# A helical minibinder against a ParB-like protein from Paenibacillus

The surface this binder covered was a largely hydrophobic patch, built from helices and neighbouring loops, with charged side chains around its rim. It belonged to a ParB-like nuclease domain-containing protein from Paenibacillus, and the binder was a three-helix miniprotein of 63 residues.

Target sequence: MTVEESLARMKHKHGRLIDGRRHYWDVEKLWALSKDLPVRRIKLESIRELDQDCWFADSGSRPVPTIRNVAFHCARIIGANMAYPVLLCAEGRLIDGGHRIARALIEEKSEIDAVYMTLPPADAIL

Starting binder: MKKKKLSKEEILKEFYILAERNAKRFAKAKSAKEVIKIMKEMFKEVVKKAGASNVSELFKLFN

Computed backbone of the complex, before any changes:
Amino acid sequence: MTVEESLARMKHKHGRLIDGRRHYWDVEKLWALSKDLPVRRIKLESIRELDQDCWFADSGSRPVPTIRNVAFHCARIIGANMAYPVLLCAEGRLIDGGHRIARALIEEKSEIDAVYMTLPPADAIL
Amino acid sequence: MKKKKLSKEEILKEFYILAERNAKRFAKAKSAKEVIKIMKEMFKEVVKKAGASNVSELFKLFN
């Protein structure tokens, strides 16, 4: 598997370091599994990823933020569908919804809708 | 500038300009919260240029 193929397959993925190895889940599959779970209101301040570098890190060598990457994230914030909750694991780690969280913070909101789910076995290990 | 409709390309152009102006700040940010703070300032500037009253009004123009 080439580096380019690996990167393309990582689109729409949630990654987590478990026992020294990175595990990945297909985020679209996680949303499908979560569709019947209850929606809860949570405080944005409780989201641990706000204190972590989760937008410009987690590649093998962390790239310097480019103007294109920053502008892309701003466009994603503009286009975020705020009718959908954010997705958290049972332990409260963010799986998906980072741009919705950013939009809520930019709008000076204190809360956001969230769904909690237990992660199934990972789709891939790298 | 306040318009009935703004394209994503027009807004992206403004954010390219602002991203360049803030490039050193983004390079030094150590958390998502710090990144979002810089982006919030950029959104407020675009709100002024678009003639909107606040960021929420700007978002409604696109949703």
């Amino acid at each position: 598997m080439t580096v380019e193929e690996s990167l393309a397959r990582m689109k729409h993925k949630h990654g987590r370091l478990i026992d020294g190895r990175r595990h990945y889940w297909d985020v679209e599959k996680l949303w499908a599994l979560s569709k019947d779970l209850p929606v809860r209101r949570i405080k944005l301040e409780s989201i641990r990823e706000l204190d972590q570098d989760c937008w410009f890190a987690d590649s093998g060598s962390r790239p310097v933020p480019t103007i294109r990457n920053v502008a892309f994230h701003c466009a994603r914030i503009i286009g975020a569908n705020m009718a959908y909750p954010v997705l958290l694991c049972a332990e409260g780690r963010l799986i998906d919804g980072g741009h919705r969280i950013a939009r809520a913070l930019i709008e000076e909101k204190s809360e956001i809708d969230a769904v909690y789910m237990t992660l199934p076995p990972a789709d891939a290990i790298l | 500038m306040k318009k009935k409709k703004l394209s994503k390309e027009e807004i992206l152009k403004e954010f390219y300009i602002l991203a360049e102006r803030n490039a050193k700040r983004f390079a030094k940010a150590k958390s998502a919260k710090e990144v979002i703070k810089i982006m919030k300032e950029m959104f407020k500037e675009v709100v002024k240029k678009a003639g909107a009253s606040n960021v929420s009004e700007l978002f409604k123009l696109f949703n």

All the structures and binding outcomes were predictions, with no experimental measurement behind them. In each round, a script made a pair of mutations in the best design so far, and the variant was compared with that design. Mutated residues always belonged to the binder.

## Round 1: Ser32 and Gln40

With serine in place of Ala32 and glutamine in place of Lys40, both in helix 2, predicted affinity was essentially unchanged. Serine preserved alanine's backbone hydrogen bonds to the target's Leu50 and Gln52 and added a bond to the Gln52 backbone. Glutamine gave up lysine's salt bridge to target Glu108 but bonded to the backbone of Ile106. Gains and losses may have cancelled, and the starting design stayed.

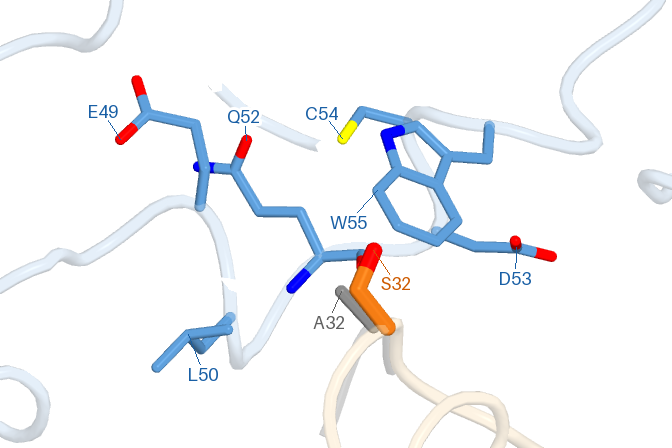
Serine in place of Ala32 near target Leu50 and Gln52, with the old side chain gray, the new one orange and target residues blue. These views use one predicted model apiece and draw its polar contacts as dashes; a bond that most other predictions lack is treated as absent in the text.

## Round 2: Tyr26 and Glu36

Tyrosine in place of Phe26, in helix 1, and glutamate in place of Ile36, in helix 2, made the modelled interaction far weaker. No reliable binding arrangement emerged. Phe26 had rested on the target's Val70, and Ile36 against its Trp55, Ala102 and Leu105. Burying a carboxylate among such greasy neighbours was probably costly, though the tyrosine may have contributed. Both were dropped.

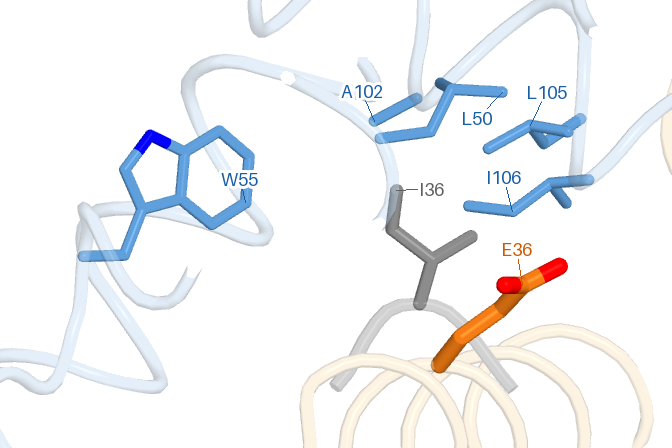
Glutamate in place of Ile36, with target Trp55, Ala102 and Leu105.

## Round 3: Gln26 and Ala40

The variant with glutamine in place of Phe26 and alanine in place of Lys40 was predicted to bind much worse, and was discarded. Glutamine lay against the target's Phe56 and Pro65 instead of Val70. Alanine still touched target Ile106 but could not pair with Glu108. Since that salt bridge had gone in round 1 without evident harm, losing the hydrophobic ring seemed the likelier cause.

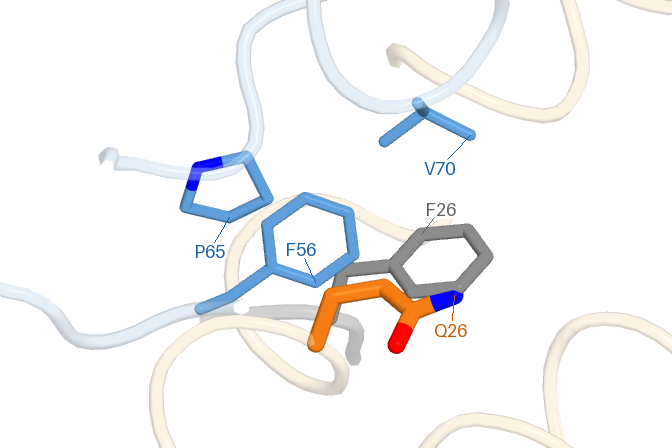
Glutamine in place of Phe26, with target Phe56, Pro65 and Val70.

## Round 4: Arg15 and Gln33

Next came arginine in place of Phe15, in helix 1, and glutamine in place of Lys33, in helix 2. Predicted affinity fell sharply, and the complex could not be modelled with confidence. Phe15 had covered the target's Cys74 and Ile78, an unwelcoming place for a charge, while Lys33 had formed a salt bridge with its Asp51. Either change could have been responsible, and neither was kept.

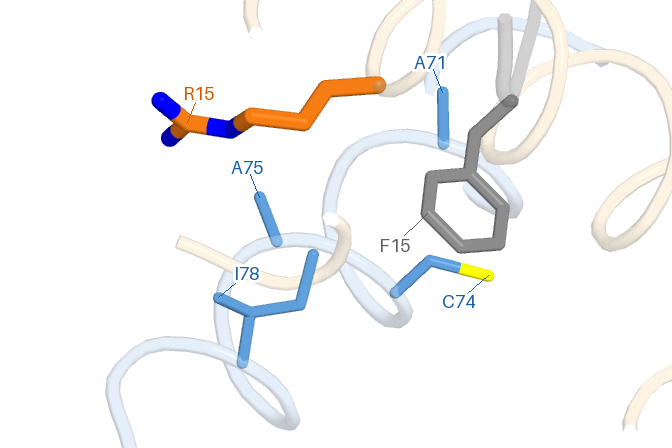
Arginine in place of Phe15, overlaid on the earlier design's pose beside target Cys74 and Ile78.

## Round 5: Leu20 and Trp26

Leucine in place of Glu20, together with tryptophan in place of Phe26, was computed to be highly unfavorable and was rejected. The original helix 1 residues had touched the target's Ile67 and Val70, respectively, but the variant had no dependable placement. Both newcomers were hydrophobic, so shape may have mattered: perhaps tryptophan's larger ring system did not fit.

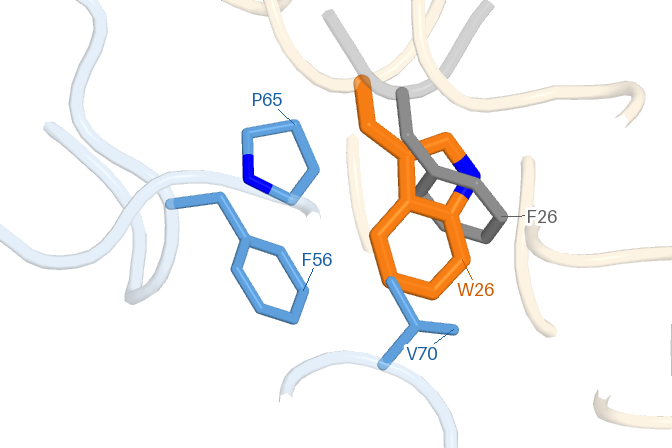
Tryptophan in place of Phe26, with target Phe56, Pro65 and Val70.

## Round 6: Arg55 and Gly59

In helix 3, arginine in place of Val55 and glycine in place of Phe59 gave a far inferior design by the score. Its position on the target was uncertain, and it was set aside. Val55 had met the target's Ile106, and Phe59 had spanned its Ile77, Ile78, Arg103 and Glu107. Glycine removed that broad ring and tends to loosen helices, while arginine brought charge to a nonpolar contact.

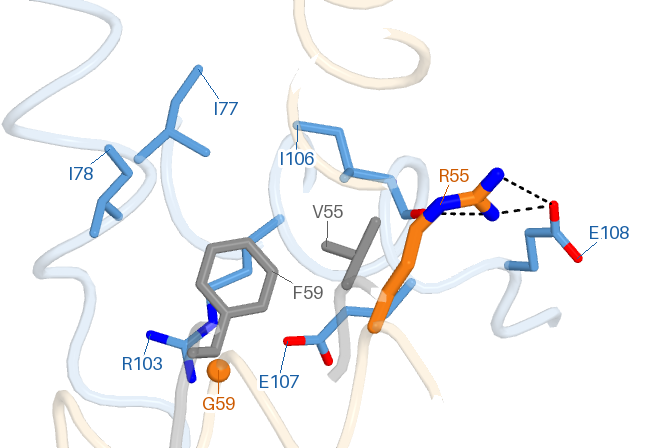
Arginine in place of Val55 and glycine in place of Phe59, with target Ile77, Ile78, Arg103 and Ile106.

## Round 7: Leu19 and Ile43

With leucine in place of Ala19 and isoleucine in place of Phe43, the modelled interaction weakened drastically. No convincing complex formed. Ala19, in helix 1, had sat close to the target's Ile67 and Val70, and Phe43, in helix 2, against its Cys74, Ile77, Ile78 and Ile106. The pair may have crowded one spot while underfilling the other, and the starting design remained.

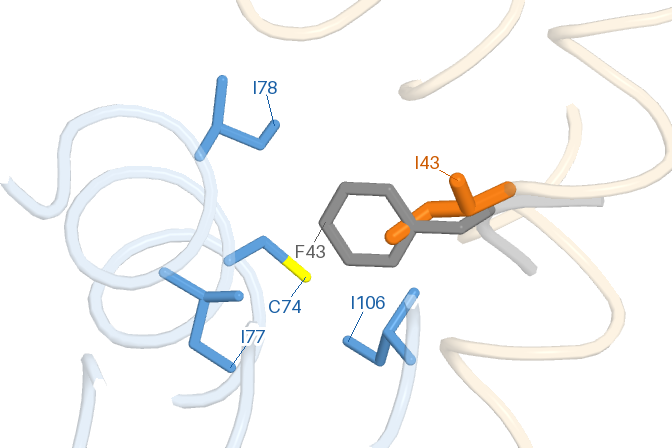
Isoleucine in place of Phe43, with target Cys74, Ile77, Ile78 and Ile106.

## Round 8: Met19 and Leu20

Methionine in place of Ala19 and leucine in place of Glu20 lowered predicted affinity and were not retained. Methionine extended alanine's contacts to the target's Ala71, and leucine stayed on its Ile67. However, binder Phe15 lost target Ile78 and binder Tyr16 lost Ala71, suggesting that extra bulk had shifted helix 1. Leu20 was compatible with a defined complex here, which pointed toward tryptophan as the greater problem in round 5.

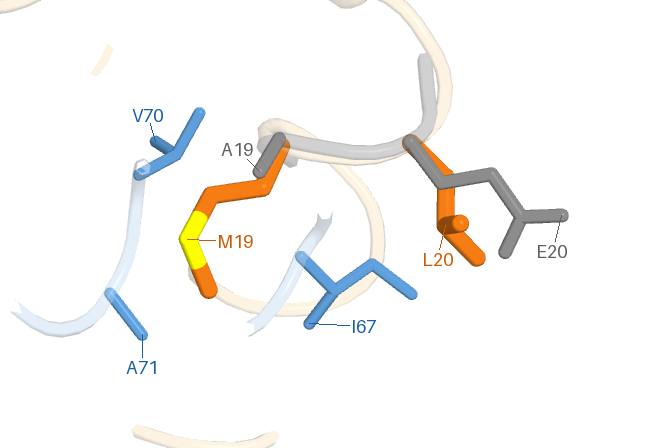
Methionine in place of Ala19 and leucine in place of Glu20, with target Ile67, Val70 and Ala71.

## Round 9: Glu26 and Ile33

A design carrying glutamate in place of Phe26 and isoleucine in place of Lys33 was predicted to bind far worse. It found no trustworthy position and went no further. Glutamate put a charge where a ring had covered the target's Val70, and isoleucine could not replace lysine's pairing with its Asp51. Both were plausible liabilities.

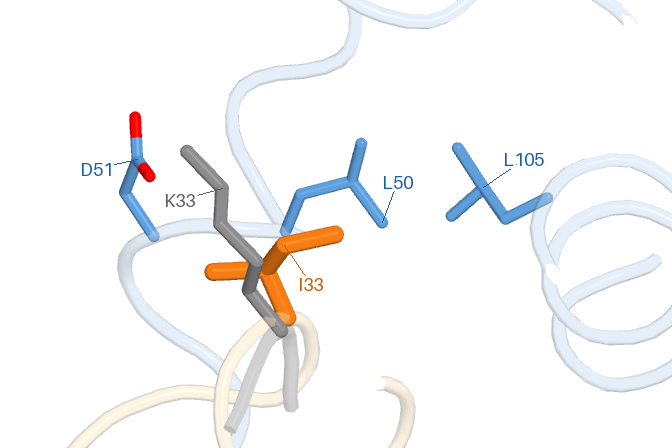
Isoleucine in place of Lys33, with target Leu50, Asp51 and Leu105.

## Round 10: Thr31 and Arg33

With threonine in place of Ser31 and arginine in place of Lys33, predicted affinity rose. Threonine, in the loop before helix 2, touched the target's Asp51 as serine had. Arginine preserved lysine's backbone bond to target Leu50 and its salt bridge to Asp51, and also reached Glu45. Its broad, positive end may have suited this acidic rim, although threonine's share could not be separated. This became the best design so far.

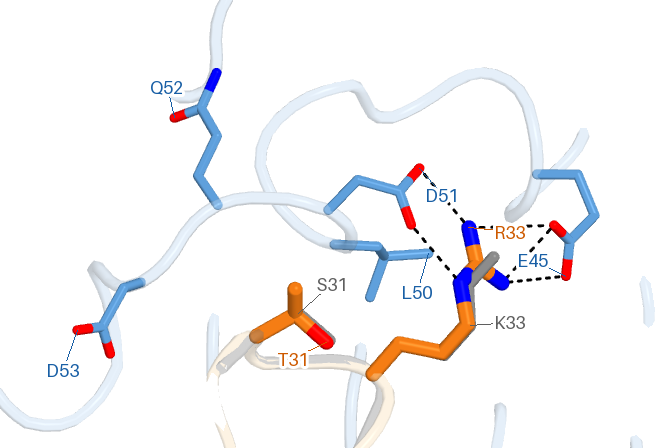
Threonine in place of Ser31 and arginine in place of Lys33, with target Glu45, Leu50 and Asp51.

## Round 11: Phe12 and Leu15

Phenylalanine in place of Leu12 and leucine in place of Phe15 made the modelled interaction stronger. Leu12 had only grazed the target's Ala75, whereas the new ring lay against Ala75 and Ile78. Position 15, now smaller, merely brushed target Cys74 and Ile78, and binder Ile36 gained Ile106. Moving the ring one turn along helix 1 may have improved the overall fit, despite some contacts lost elsewhere. Both mutations were carried forward, joining Thr31 and Arg33.

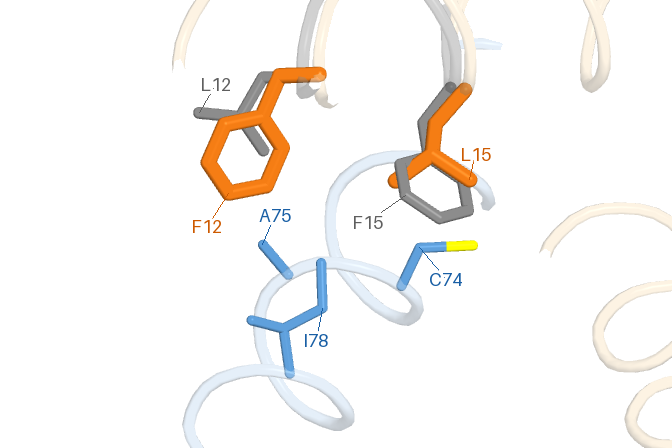
Phenylalanine in place of Leu12 and leucine in place of Phe15, with target Cys74, Ala75 and Ile78.

## Round 12: Thr35 and Leu43

Threonine in place of Val35 and leucine in place of Phe43, both in helix 2, were computed to be strongly unfavorable. Threonine, more polar than valine, kept the target's Phe56 but lost its Cys54. Leucine held target Ile78 and Ile106 without reaching Cys74 or Ile77, and binder Phe12 came away from Ile78. The hydrophobic centre seemed less well filled, and the round 11 design stood.

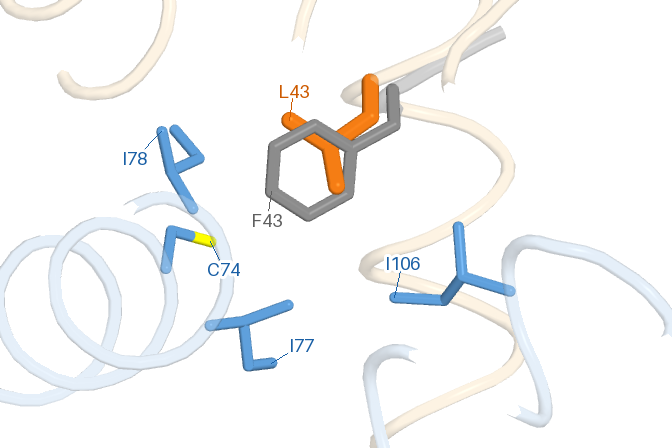
Leucine in place of Phe43, with target Cys74, Ile77, Ile78 and Ile106.

## Round 13: Phe15 and Leu43

Predicted affinity dropped steeply with phenylalanine in place of Leu15 and leucine in place of Phe43. The restored ring at 15 settled on the target's Cys74 and Ile78, but Leu43 again missed Cys74 and Ile77. The binder's Lys44 and Ser56 also lost their polar links to target Glu108 and Glu107. A ring on helix 1 apparently could not substitute for the one on helix 2, and the pair was abandoned.

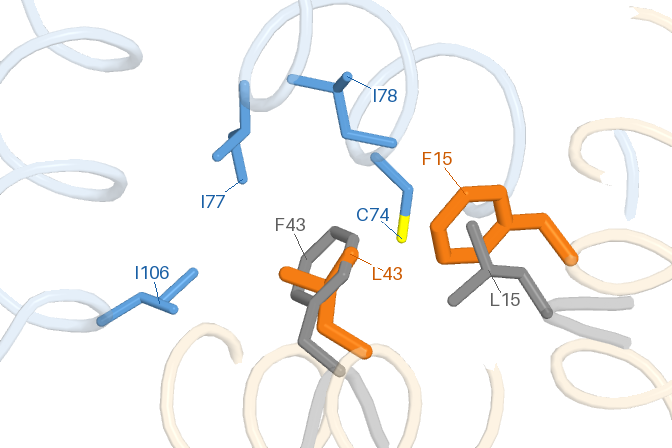
Phenylalanine in place of Leu15 and leucine in place of Phe43, with target Cys74, Ile77, Ile78 and Ile106.

## Round 14: Leu43 and His56

Combining leucine in place of Phe43 with histidine in place of Ser56 proved markedly inferior by the score. Leucine fell short of the target's Cys74 and Ile77 as before. In helix 3, serine's hydrogen bond to target Glu107 gave way to a glancing touch from the bulkier histidine. Both losses probably counted, and neither mutation survived.

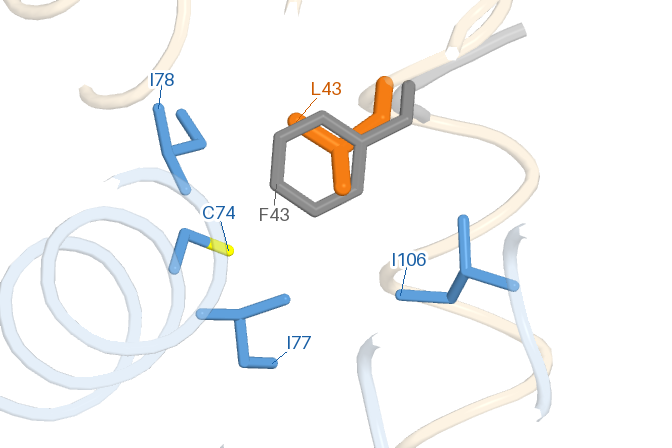
Leucine in place of Phe43 beside target Cys74, Ile77, Ile78 and Ile106.

## Round 15: Arg15 and Leu59

With arginine in place of Leu15 and leucine in place of Phe59, the variant was predicted to bind much worse. It yielded no credible complex and was discarded. As in round 4, arginine put a charge where the binder had faced the target's Cys74 and Ile78. Leucine also offered less surface than the ring that had spanned target Ile78, Arg103, Ile106 and Glu107, so the cause remained ambiguous.

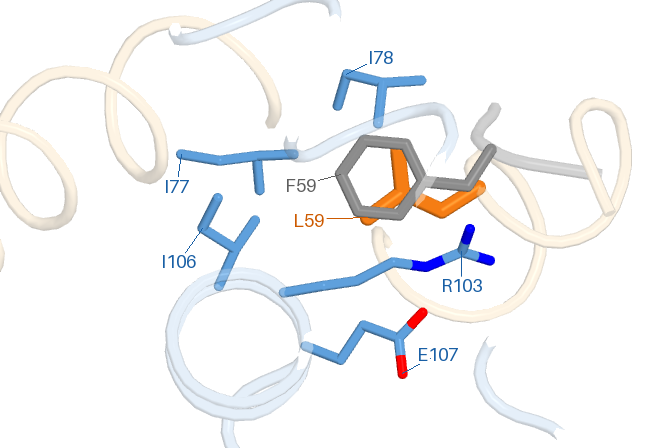
Leucine in place of Phe59, with target Ile78, Arg103, Ile106 and Glu107.

## Round 16: Lys36 and Tyr43

Lysine in place of Ile36 and tyrosine in place of Phe43 left the modelled interaction far weaker, with no reliable arrangement. Ile36 had nestled among the target's Trp55, Ala102, Leu105 and Ile106, and this result, with round 2, suggested that neither sign of charge suited that spot. Tyrosine's hydroxyl may also have lacked a partner near target Ile77 and Ile78. Neither was adopted.

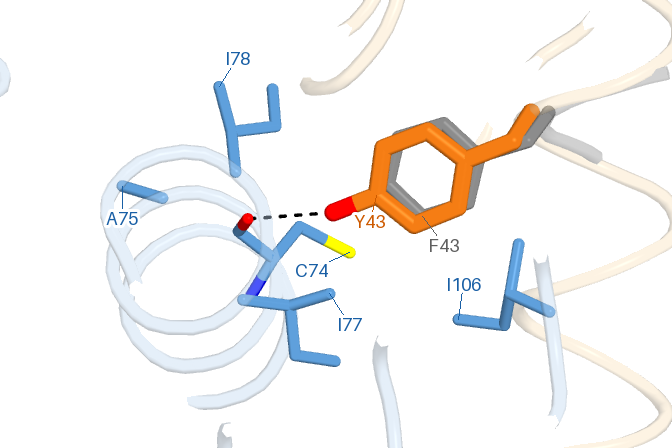
Tyrosine in place of Phe43, with target Cys74, Ile77, Ile78 and Ile106.

## Round 17: Leu43 and Gln62

Predicted affinity fell with leucine in place of Phe43 and glutamine in place of Phe62, and the pair was dropped. Leucine again lost the target's Cys74 and Ile77. In helix 3, Phe62 had leaned on target Ile78, whereas the polar glutamine made no lasting contact. The contacts did not explain why this decline was milder than with the other Leu43 variants.

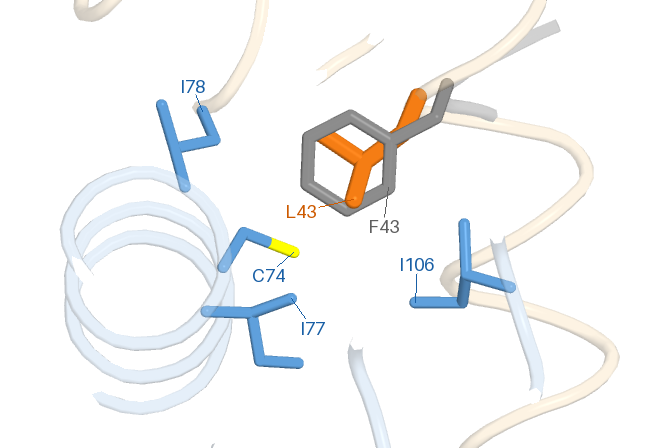
Leucine in place of Phe43, surrounded by target Cys74, Ile77, Ile78 and Ile106.

## Round 18: Glu29 and Tyr63

Glutamate in place of Ala29 and tyrosine in place of Asn63 were computed to be unfavorable. In the loop after helix 1, alanine's backbone had hydrogen-bonded to the target's Arg62, but glutamate held no steady contact despite its complementary charge. At the binder's end, tyrosine only skimmed target Ile78, Ala80 and Arg103, as asparagine had. The lost bond was the likelier cause, and the best design so far was unchanged.

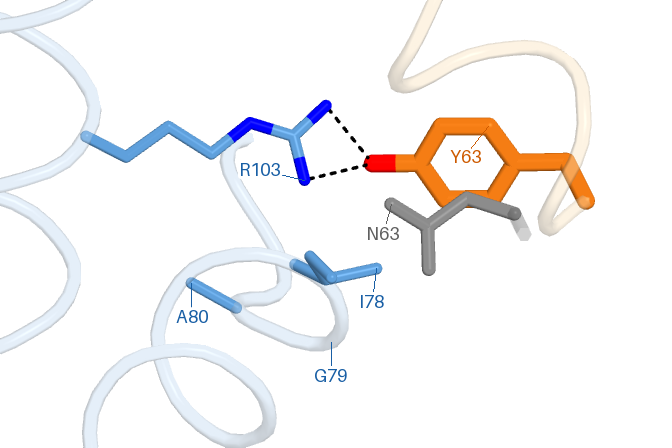
Tyrosine in place of Asn63, with target Ile78, Ala80 and Arg103.

## Round 19: Phe30 and Tyr59

The design with phenylalanine in place of Lys30 and tyrosine in place of Phe59 was predicted to bind worse, and was not kept. Loop position 30 remained marginal to the interface with either side chain. Tyrosine kept the target's Arg103 but left Ile78, Ile106 and Glu107 for Gly79, Ala80 and Asn81. Its hydroxyl may have drawn the ring toward more polar surroundings.

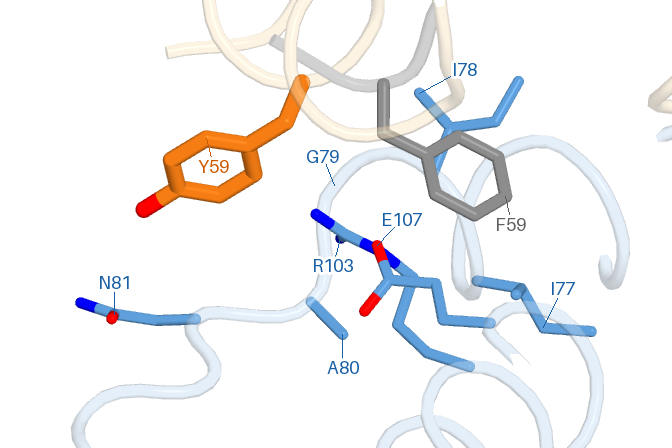
Tyrosine in place of Phe59, with target Ile78, Gly79, Ala80, Asn81 and Arg103.

## The final design

The best design overall came from round 11 and carried Phe12, Leu15, Thr31 and Arg33. It was predicted to bind far better than the starting design, with a confidently modelled interface.

Final binder: MKKKKLSKEEIFKELYILAERNAKRFAKAKTAREVIKIMKEMFKEVVKKAGASNVSELFKLFN

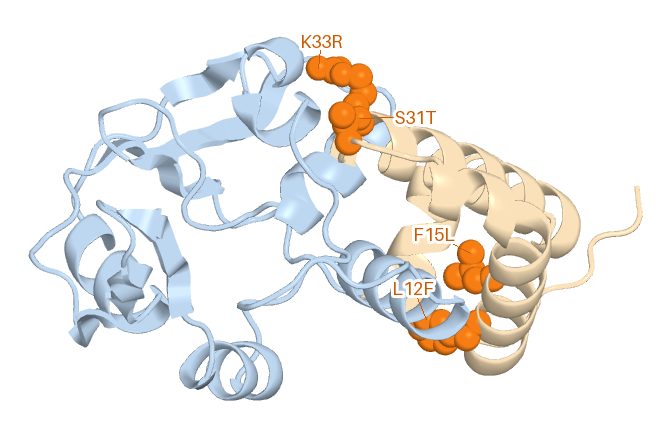
The whole final complex, with the target pale blue, the binder pale orange and the side chains that differ from the start as orange spheres.

## What this target wanted

Because mutations came in pairs, these preferences were inferences. The predictions favored a hydrophobic centre, with binder Phe43 over the target's Cys74, Ile77, Ile78 and Ile106, and binder Phe12, Phe59 and Phe62 gathered around Ile78. They also favored Phe26 on target Val70, nonpolar Val35, Ile36 and Met39 in the region of target Trp55 and Phe56, a small Ala19, and leucine at 15 alongside Phe12.

At the rim, the predictions favored Thr31 with Arg33 by the target's Asp51; arginine's link to Glu45 was absent from the final model and so less certain. Binder Ser56 bonded to target Glu107, and binder Lys40 and Lys44 paired with Glu108, though Lys40 appeared replaceable. Backbone bonds from binder positions 29, 32 and 33 held the target's Arg62, Gln52 and Leu50.

The changes to avoid, by these predictions, were charge at binder positions 15 or 36, extra bulk at 19, and replacing the phenylalanines at 26, 43 or 59, even with tyrosine.